Q: The target is lipoyl synthase from Pseudomonadota: MFNHNLETVPRLYKAARPGSDFEWSLDLLQKFKQMMPHIPTKSGLMLGLGETDEEVIEVMQRMREHDIDMLTLGQYLQPSRSHLPVQRFVHPDTFAWFAEEGTRMGFKNVASGPLVRSSYHADQQLHGGTDGFKP

The starting antibody Fv, numbered sequentially along each chain, is: VH: EVQLVESGGGLVQPGGSLRLSCAASGFTSRLRQIHWVRQAPGKGLEWVAVIGLISGRKAYADSVKGRFTISADTSKNTAYLQMNSLRAEDTAVYYCARRELGAHGYLMYWGQGTLVTVSS VL: DIQMTQSPSSLSASVGDRVTITCRASQDIYNVLAWYQQKPGKAPKLLIYSADSLESGVPSRFSGSGSGTDFTLTISSLQPEDFATYYCQQQYPNTWTFGQGTKVEIK

This is the structural model for those sequences.
């Protein structure tokens, strides 16, 4: 499994992830799938940064257009005061609805809920950039 | 080609009502979120309202809360702005606008506007 | 409520001039800011999104900068088609506020 989390929607991307690029991250996941078609790809979003449900759905559709197989949706909790504040706590029913929509879009696996954790910190702490991404 | 077309503007007396429409066509994606933005003659842009069609959530500028209602009919790819208890300061060109939600998320697509005049 | 204050309200300039317009937010909006151009009788046109990213088809003489509360739109060499009114707009976190506009006129 190849995991690279988007973390948020395009509008909030630079605010949440300075120095990162939303389109480049999507392209990376698609390029990996093209090179290694038998390995599942995975990405995810942290909700509660100020995104709308409409933005979440549109990003999920963009993920499918880039052949991303697995989706995680979790609740954003502020890591420190230097990070974006929490703007909403998403109801468990809304997470469940997103899981249903993700299944309809063709995601092979959807983990969606308030306790679902992104692997965002694990990727940054374990490796310095592209070590898991080399063809 | 993608297009937003506003309609329903006109002359109305203070205290009256008017319903604006915003028809979307040529988009490959479904209508997801529509904004209304107005501009009084010779003045700047003022955001008025938004509707999210996934969440069902609506938001309004304080200047119009309680008087204006935003709605949509997804089967017609059309959003509406019901304006009640109209005042002279509501006189403006009303634009509908759509965000580029899957790309940058900013108001990218705008209609030509429809004029509302509130005058006795 | 987030207030957006543009400066100046209007300016006169000649073709070829460097023009700078500023926008100040009443609170931190990070980089979640857009710039629009509007010509008389026309709808606004998106120029800059995310404070410094140029929308497709917009000439490279336009640039944006800033983050937090202070933002700048720069036109490096003013052209005849650039005489218009310019608006900033914040979209953070899920609210929408325009600045009052800056009219750029022929000197």
């Amino acid at each position: 499994m190849f995991n690279h989390n988007l973390e948020t929607v395009p509008r909030l991307y630079k605010a949440a992830r300075p120095g990162s690029d939303f389109e480049w991250s999507l392209d990376l996941l698609q390029k990996f799938k093209q090179m290694m078609p038998h390995i599942p790809t995975k990405s995810g979003l942290m909700l509660g940064l100020g995104e709308t449900d409409e933005e979440v759905i549109e990003v999920m559709q963009r993920m499918r257009e880039h052949d991303i197989d697995m989706l995680t949706l979790g609740q954003y909790l502020q890591p420190s005061r230097s990070h974006l504040p929490v703007q909403r706590f998403v109801h468990p029913d809304t997470f469940a609805w997103f899981a249903e929509e993700g299944t309809r879009m063709g995601f092979k696996n959807v983990a969606s809920g308030p306790l679902v954790r992104s692997s965002y910190h694990a990727d940054q702490q374990l490796h310095g950039g592209t070590d898991g991404f080399k063809p | 080609e993608v297009q937003l077309v506003e309609s329903g503007g006109g002359l109305v007396q203070p205290g009256g009502s008017l319903r604006l429409s915003c028809a979307a066509s040529g988009f490959t994606s479904r209508l997801r979120q529509i904004h209304w933005v107005r501009q009084a003659p010779g003045k700047g842009l003022e955001w008025v309202a938004v509707i999210g069609l996934i969440s069902g959530r609506k938001a309004y500028a304080d200047s119009v809360k309680g008087r204006f209602t935003i709605s949509a009919d997804t089967s017609k790819n059309t959003a509406y702005l019901q304006m009640n208890s109209l005042r002279a300061e509501d006189t403006a060109v009303y634009y509908c606008a759509r965000r580029e939600l899957g790309a940058h998320g900013y108001l990218m697509y705008w209609g030509q506007g429809t004029l509302v005049t509130v005058s006795s | 409520d987030i207030q957006m204050t543009q400066s100046p309200s209007s300016l006169s300039a000649s073709v070829g001039d460097r023009v700078t317009i500023t926008c100040r937010a009443s609170q931190d909006i990070y980089n979640v800011l857009a710039w629009y151009q509007q010509k008389p009788g026309k709808a606004p046109k998106l120029l800059i999104y995310s404070a410094d990213s140029l929308e497709s088809g917009v000439p490279s003489r336009f640039s944006g900068s800033g983050s937090g509360t202070d933002f700048t739109l720069t036109i490096s060499s003013l052209q005849p088609e650039d005489f218009a009114t310019y608006y900033c707009q914040q979209q953070y976190p899920n609210t929408w506020t325009f600045g009052q506009g800056t009219k750029v006129e022929i000197k």

A: All structures and binding effects here are computed, not measured.

Q: The first trial is VH G52L+Y106R. Gly52 grazes the target's Glu54, and Tyr106 rests against its Arg11. What happens?

A: The pair is predicted to diminish binding. Leu52 meets the target's Thr52, while Arg106 leaves Arg11 and only brushes Glu23. Charge repulsion from Arg11 may contribute, but either mutation could be responsible.

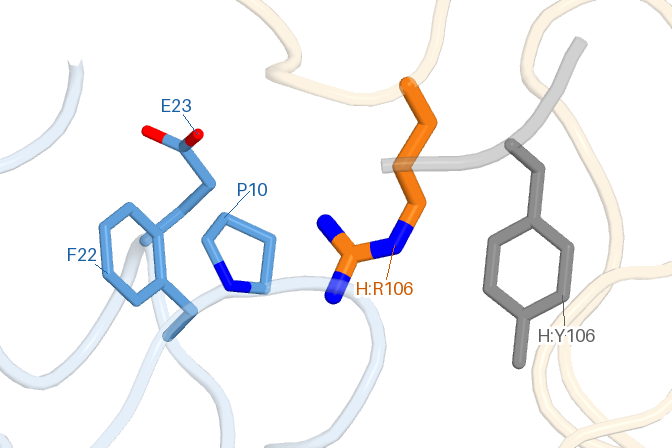
VH Y106R near target Pro10, Phe22 and Glu23, with the old binder overlaid on the new pose (old side chain gray, new orange, target residues blue). The close-ups each come from a single predicted structure, whose polar contacts are dashed; a bond that most other predictions lack is treated as absent in the text.

Q: What about VH Y106F with VL N31G, where Asn31 hydrogen-bonds to the backbone of the target's Ala15?

A: The modelled interface improves, and this becomes the template for further mutations. Phe106 still lies against Arg11, so the hydroxyl seems dispensable. Gly31 makes no steady contact, and VH Arg32 gains a hydrogen bond to the target's Gln61. Neither mutation can be credited alone.

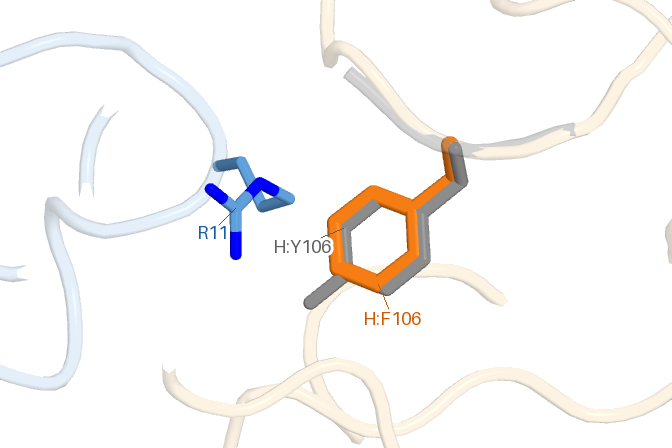
VH Y106F beside target Arg11.

Q: VL Tyr92, in CDR-L3, sits against the target's Leu12 and Ala15. How does Y92N fare?

A: It scores far below the template. Asn92 merely skims the target's Leu49 and Gln87, and the pose shifts. A small polar side chain probably cannot cover this nonpolar patch.

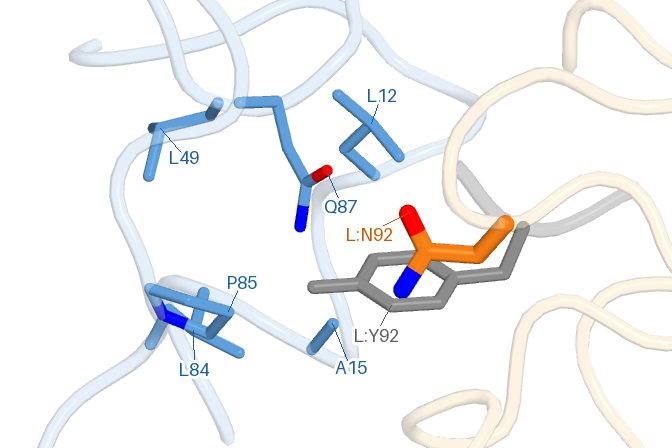
VL Y92N among target Leu12, Ala15, Leu49, Leu84, Pro85 and Gln87.

Q: VH Ala103, in CDR-H3, lightly touches the target's Pro10 and Arg62. And A103M?

A: It is predicted to be harmless but no better, so alanine stays. Methionine reaches the target's Glu23, though a greasy chain may gain little beside an acid.

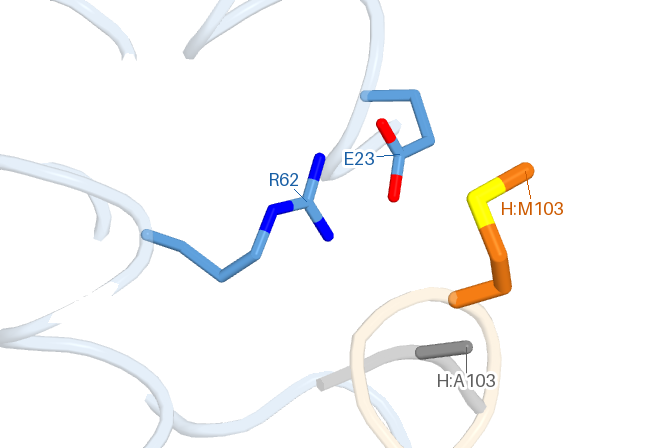
VH A103M with target Glu23 and Arg62.

Q: Next is VH H104E. His104 forms a backbone-to-backbone hydrogen bond with the target's Arg11.

A: This is expected to hurt. Glu104 leans on the target's Pro10 and loses that bond, while VH Gly102 loses its bond to the target's Arg62. The side chain may influence how the loop presents its backbone.

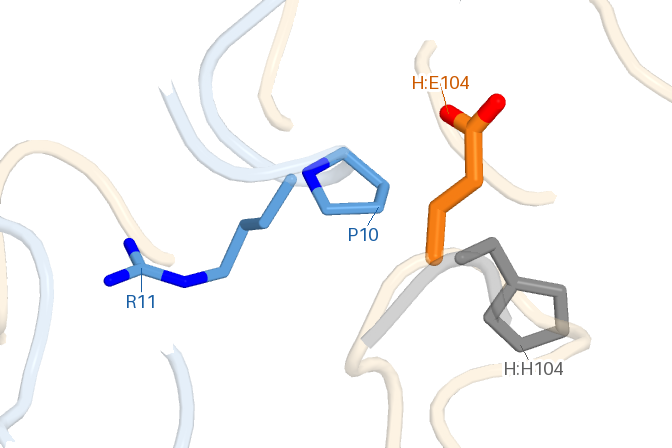
VH H104E near target Pro10 and Arg11.

Q: How about VH I54L with VL Y92K? Ile54 contacts the target's Glu54 and Trp97, and Tyr92 covers Leu12 and Ala15.

A: The modelled interface deteriorates sharply. Leu54 keeps Glu54 but trades Trp97 for the target's Ile57. Lys92 hydrogen-bonds to Gln87, leaving the nonpolar patch, and the pose moves. The echo of Y92N points to the lost ring, although Leu54 may share the blame.

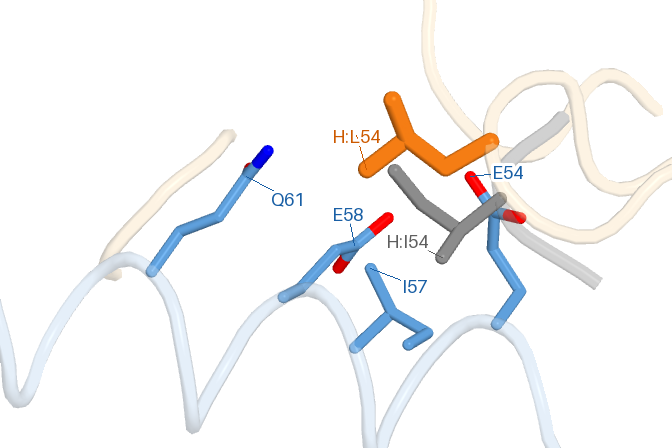
VH I54L with target Glu54, Ile57, Glu58 and Gln61, the old binder overlaid on the new pose.

Q: Now VH R99L+A103G. Arg99 forms a salt bridge with the target's Glu55 but presses against the like-charged Arg11; Ala103 has only glancing contacts.

A: The pair scores level with the template and is not kept. Leu99 has no lasting contact, and Gly103 just skims the surface. Relief from repulsion may offset the lost bridge.

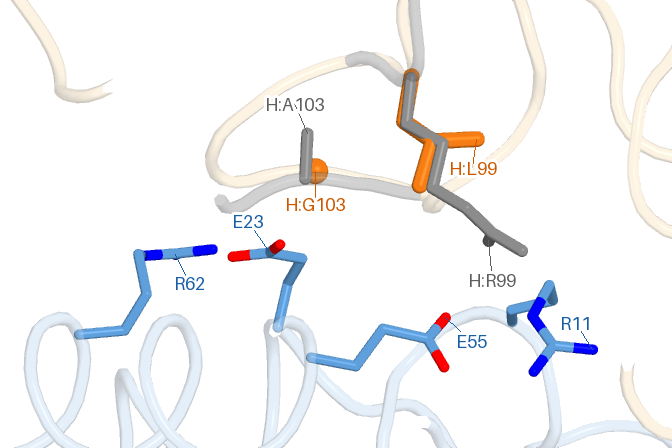
VH R99L+A103G with target Arg11, Glu23, Glu55 and Arg62.

Q: VL Pro93 touches the target's Gln87, and its backbone hydrogen-bonds to Arg11. What does P93I do?

A: It is predicted to boost binding and becomes the template. Ile93 keeps Gln87 but gives up the Arg11 bond. The pose shifts: VH Ile54 adds the target's Ile57, and VH Arg99 moves away from Arg11 and also bridges to Glu58. Removing proline's constraint may let the Fv settle better.

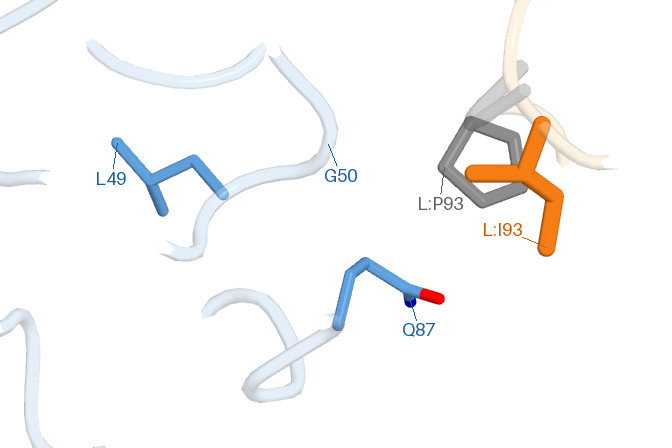
VL P93I near target Leu49, Gly50 and Gln87.

Q: And VH I54L with VL I93L? Ile54 now nestles against the target's Glu54, Ile57 and Trp97, and Ile93 against Gln87.

A: Together they are predicted to be harmful. Leu54 keeps the same partners, whereas Leu93 hardly reaches Gln87. Isoleucine's branching may fit better, though the two effects cannot be separated.

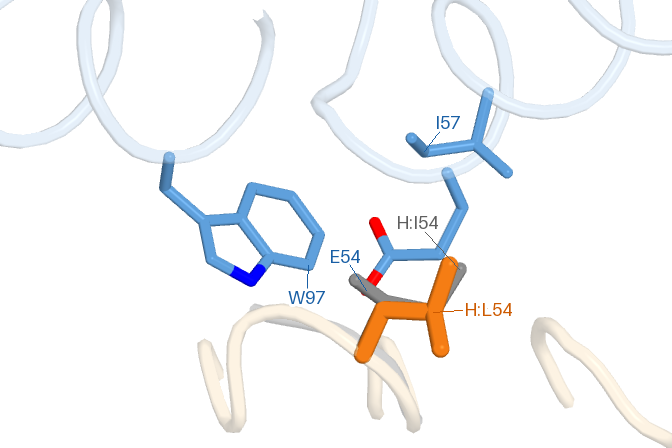
VH I54L with target Glu54, Ile57 and Trp97.

Q: The next trial pairs VH I54N, at that same CDR-H2 site, with VL Q91N. Gln91's backbone hydrogen-bonds to the target's Arg11.

A: Binding is predicted to diminish greatly. Asn91 retains its bond. Asn54 adds a hydrogen bond to Glu54 but abandons Ile57 and Trp97. Lost hydrophobic contact is a plausible cause, though Q91N may matter too.

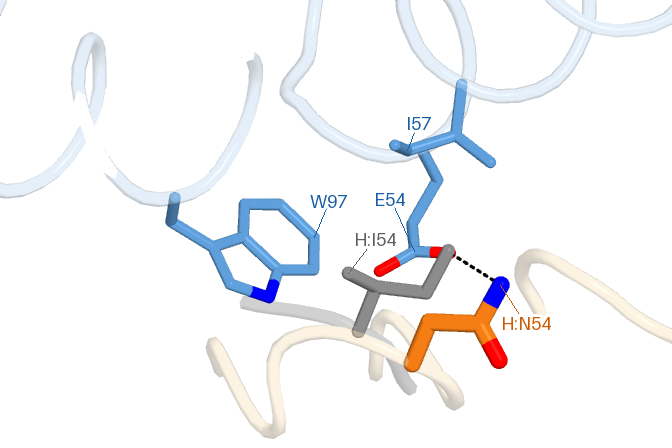
VH I54N with target Glu54, Ile57 and Trp97.

Q: VH Ser55 touches the target's Asp53 and hydrogen-bonds to Glu54 through both backbone and side chain. What of S55R?

A: Predicted binding is about unchanged, so serine remains. Arg55 bridges to Asp53, hydrogen-bonds to the target's Thr94 and touches Trp97. However, the backbone bonds from VH residues 53 to 55 to Glu54 vanish, perhaps cancelling the gain.

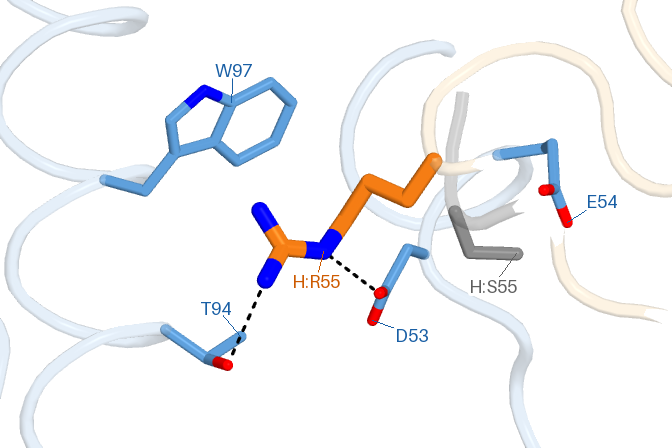
VH S55R with target Asp53, Glu54, Thr94 and Trp97.

Q: What about VH F106D with VL Y30L? Phe106 lies against the target's Arg11, and Tyr30 against its Leu84 and Pro85.

A: This is expected to hurt badly. Asp106 touches Arg11 without forming a salt bridge, Leu30 exchanges Pro85 for Ala15, and VH His104 loses its backbone bond. Either ring, or both, may be missed.

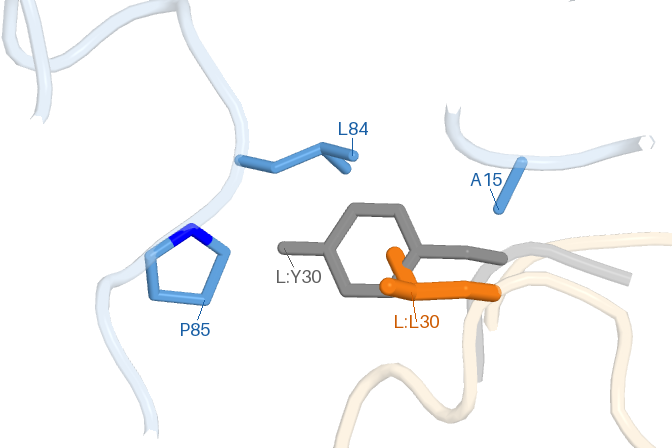
VL Y30L with target Ala15, Leu84 and Pro85.

Q: VH Leu101 leans on the target's Glu58. How does L101I compare?

A: It scores about the same and is set aside. Isoleucine keeps that contact, suggesting that either shape fits.

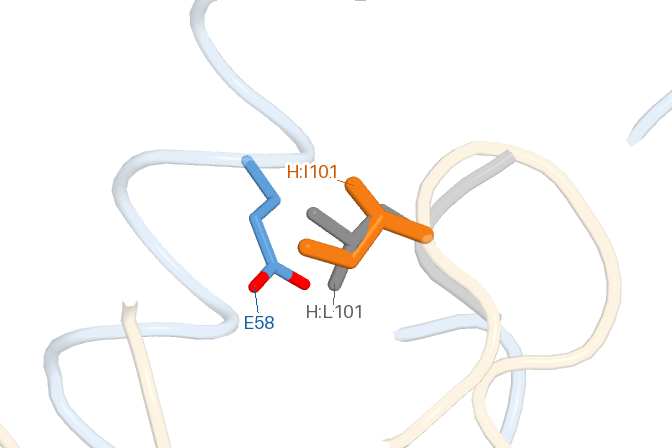
VH L101I beside target Glu58.

Q: VL Tyr92 now touches the target's Leu12, hydrogen-bonds to Gln87 and bonds to Arg11 through its backbone. What does Y92F do?

A: It scores below the template. Phenylalanine keeps Leu12 and Arg11 and adds Leu84, but touches Gln87 without a hydrogen bond. The hydroxyl seems useful alongside the ring, since Lys92 made a Gln87 bond yet fared poorly in its pair.

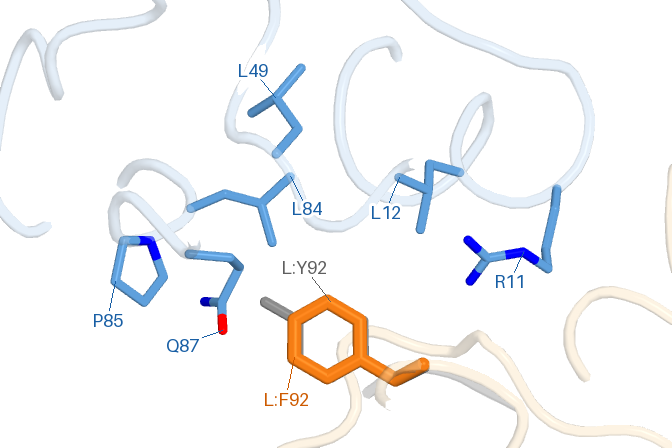
VL Y92F among target Arg11, Leu12, Leu49, Leu84, Pro85 and Gln87.

Q: VH Gly102 hydrogen-bonds through its backbone to the target's Arg62. And G102P?

A: The modelled interface deteriorates. That bond survives, but VH Arg99 loses its bridges to Glu55 and Glu58 and again approaches Arg11. Proline may restrict the loop unfavorably.

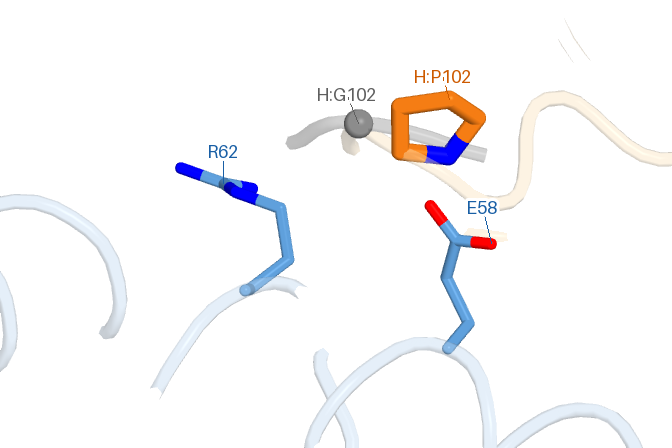
VH G102P with target Glu58 and Arg62.

Q: Which design is best overall?

A: The one carrying VH Y106F and VL N31G+P93I scores far above the start, with a confidently predicted interface: VH: EVQLVESGGGLVQPGGSLRLSCAASGFTSRLRQIHWVRQAPGKGLEWVAVIGLISGRKAYADSVKGRFTISADTSKNTAYLQMNSLRAEDTAVYYCARRELGAHGFLMYWGQGTLVTVSS VL: DIQMTQSPSSLSASVGDRVTITCRASQDIYGVLAWYQQKPGKAPKLLIYSADSLESGVPSRFSGSGSGTDFTLTISSLQPEDFATYYCQQQYINTWTFGQGTKVEIK

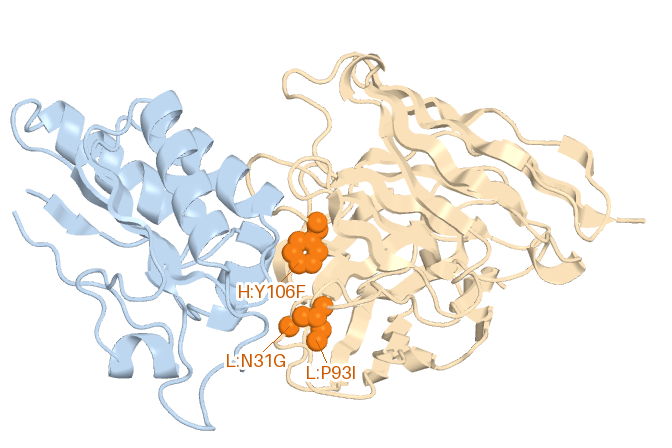
The final complex, target pale blue and binder pale orange, with side chains that differ from the start as orange spheres.

Q: What does this target want from a binder?

A: The predictions favor surrounding its Arg11 with an aromatic ring at VH 106 and backbone hydrogen bonds from VH His104, VL Gln91 and VL Tyr92. Position VL 92 prefers tyrosine, whose ring meets Leu12 while it hydrogen-bonds to Gln87. Isoleucine suits VL 93, also beside Gln87.

On the acidic side, they favor CDR-H2 backbone bonds to the target's Glu54, with isoleucine at VH 54 against Ile57 and Trp97. VL Tyr30 also looks worth keeping, though the evidence there and at VH 54 and 106 comes from paired mutations. VH 55, 101 and 103 tolerate the changes tried.

They disfavor replacing VL Tyr92, glutamate at VH 104, proline at VH 102 and, less certainly, a charge at VH 106. An added salt bridge offers little when it displaces backbone hydrogen bonds.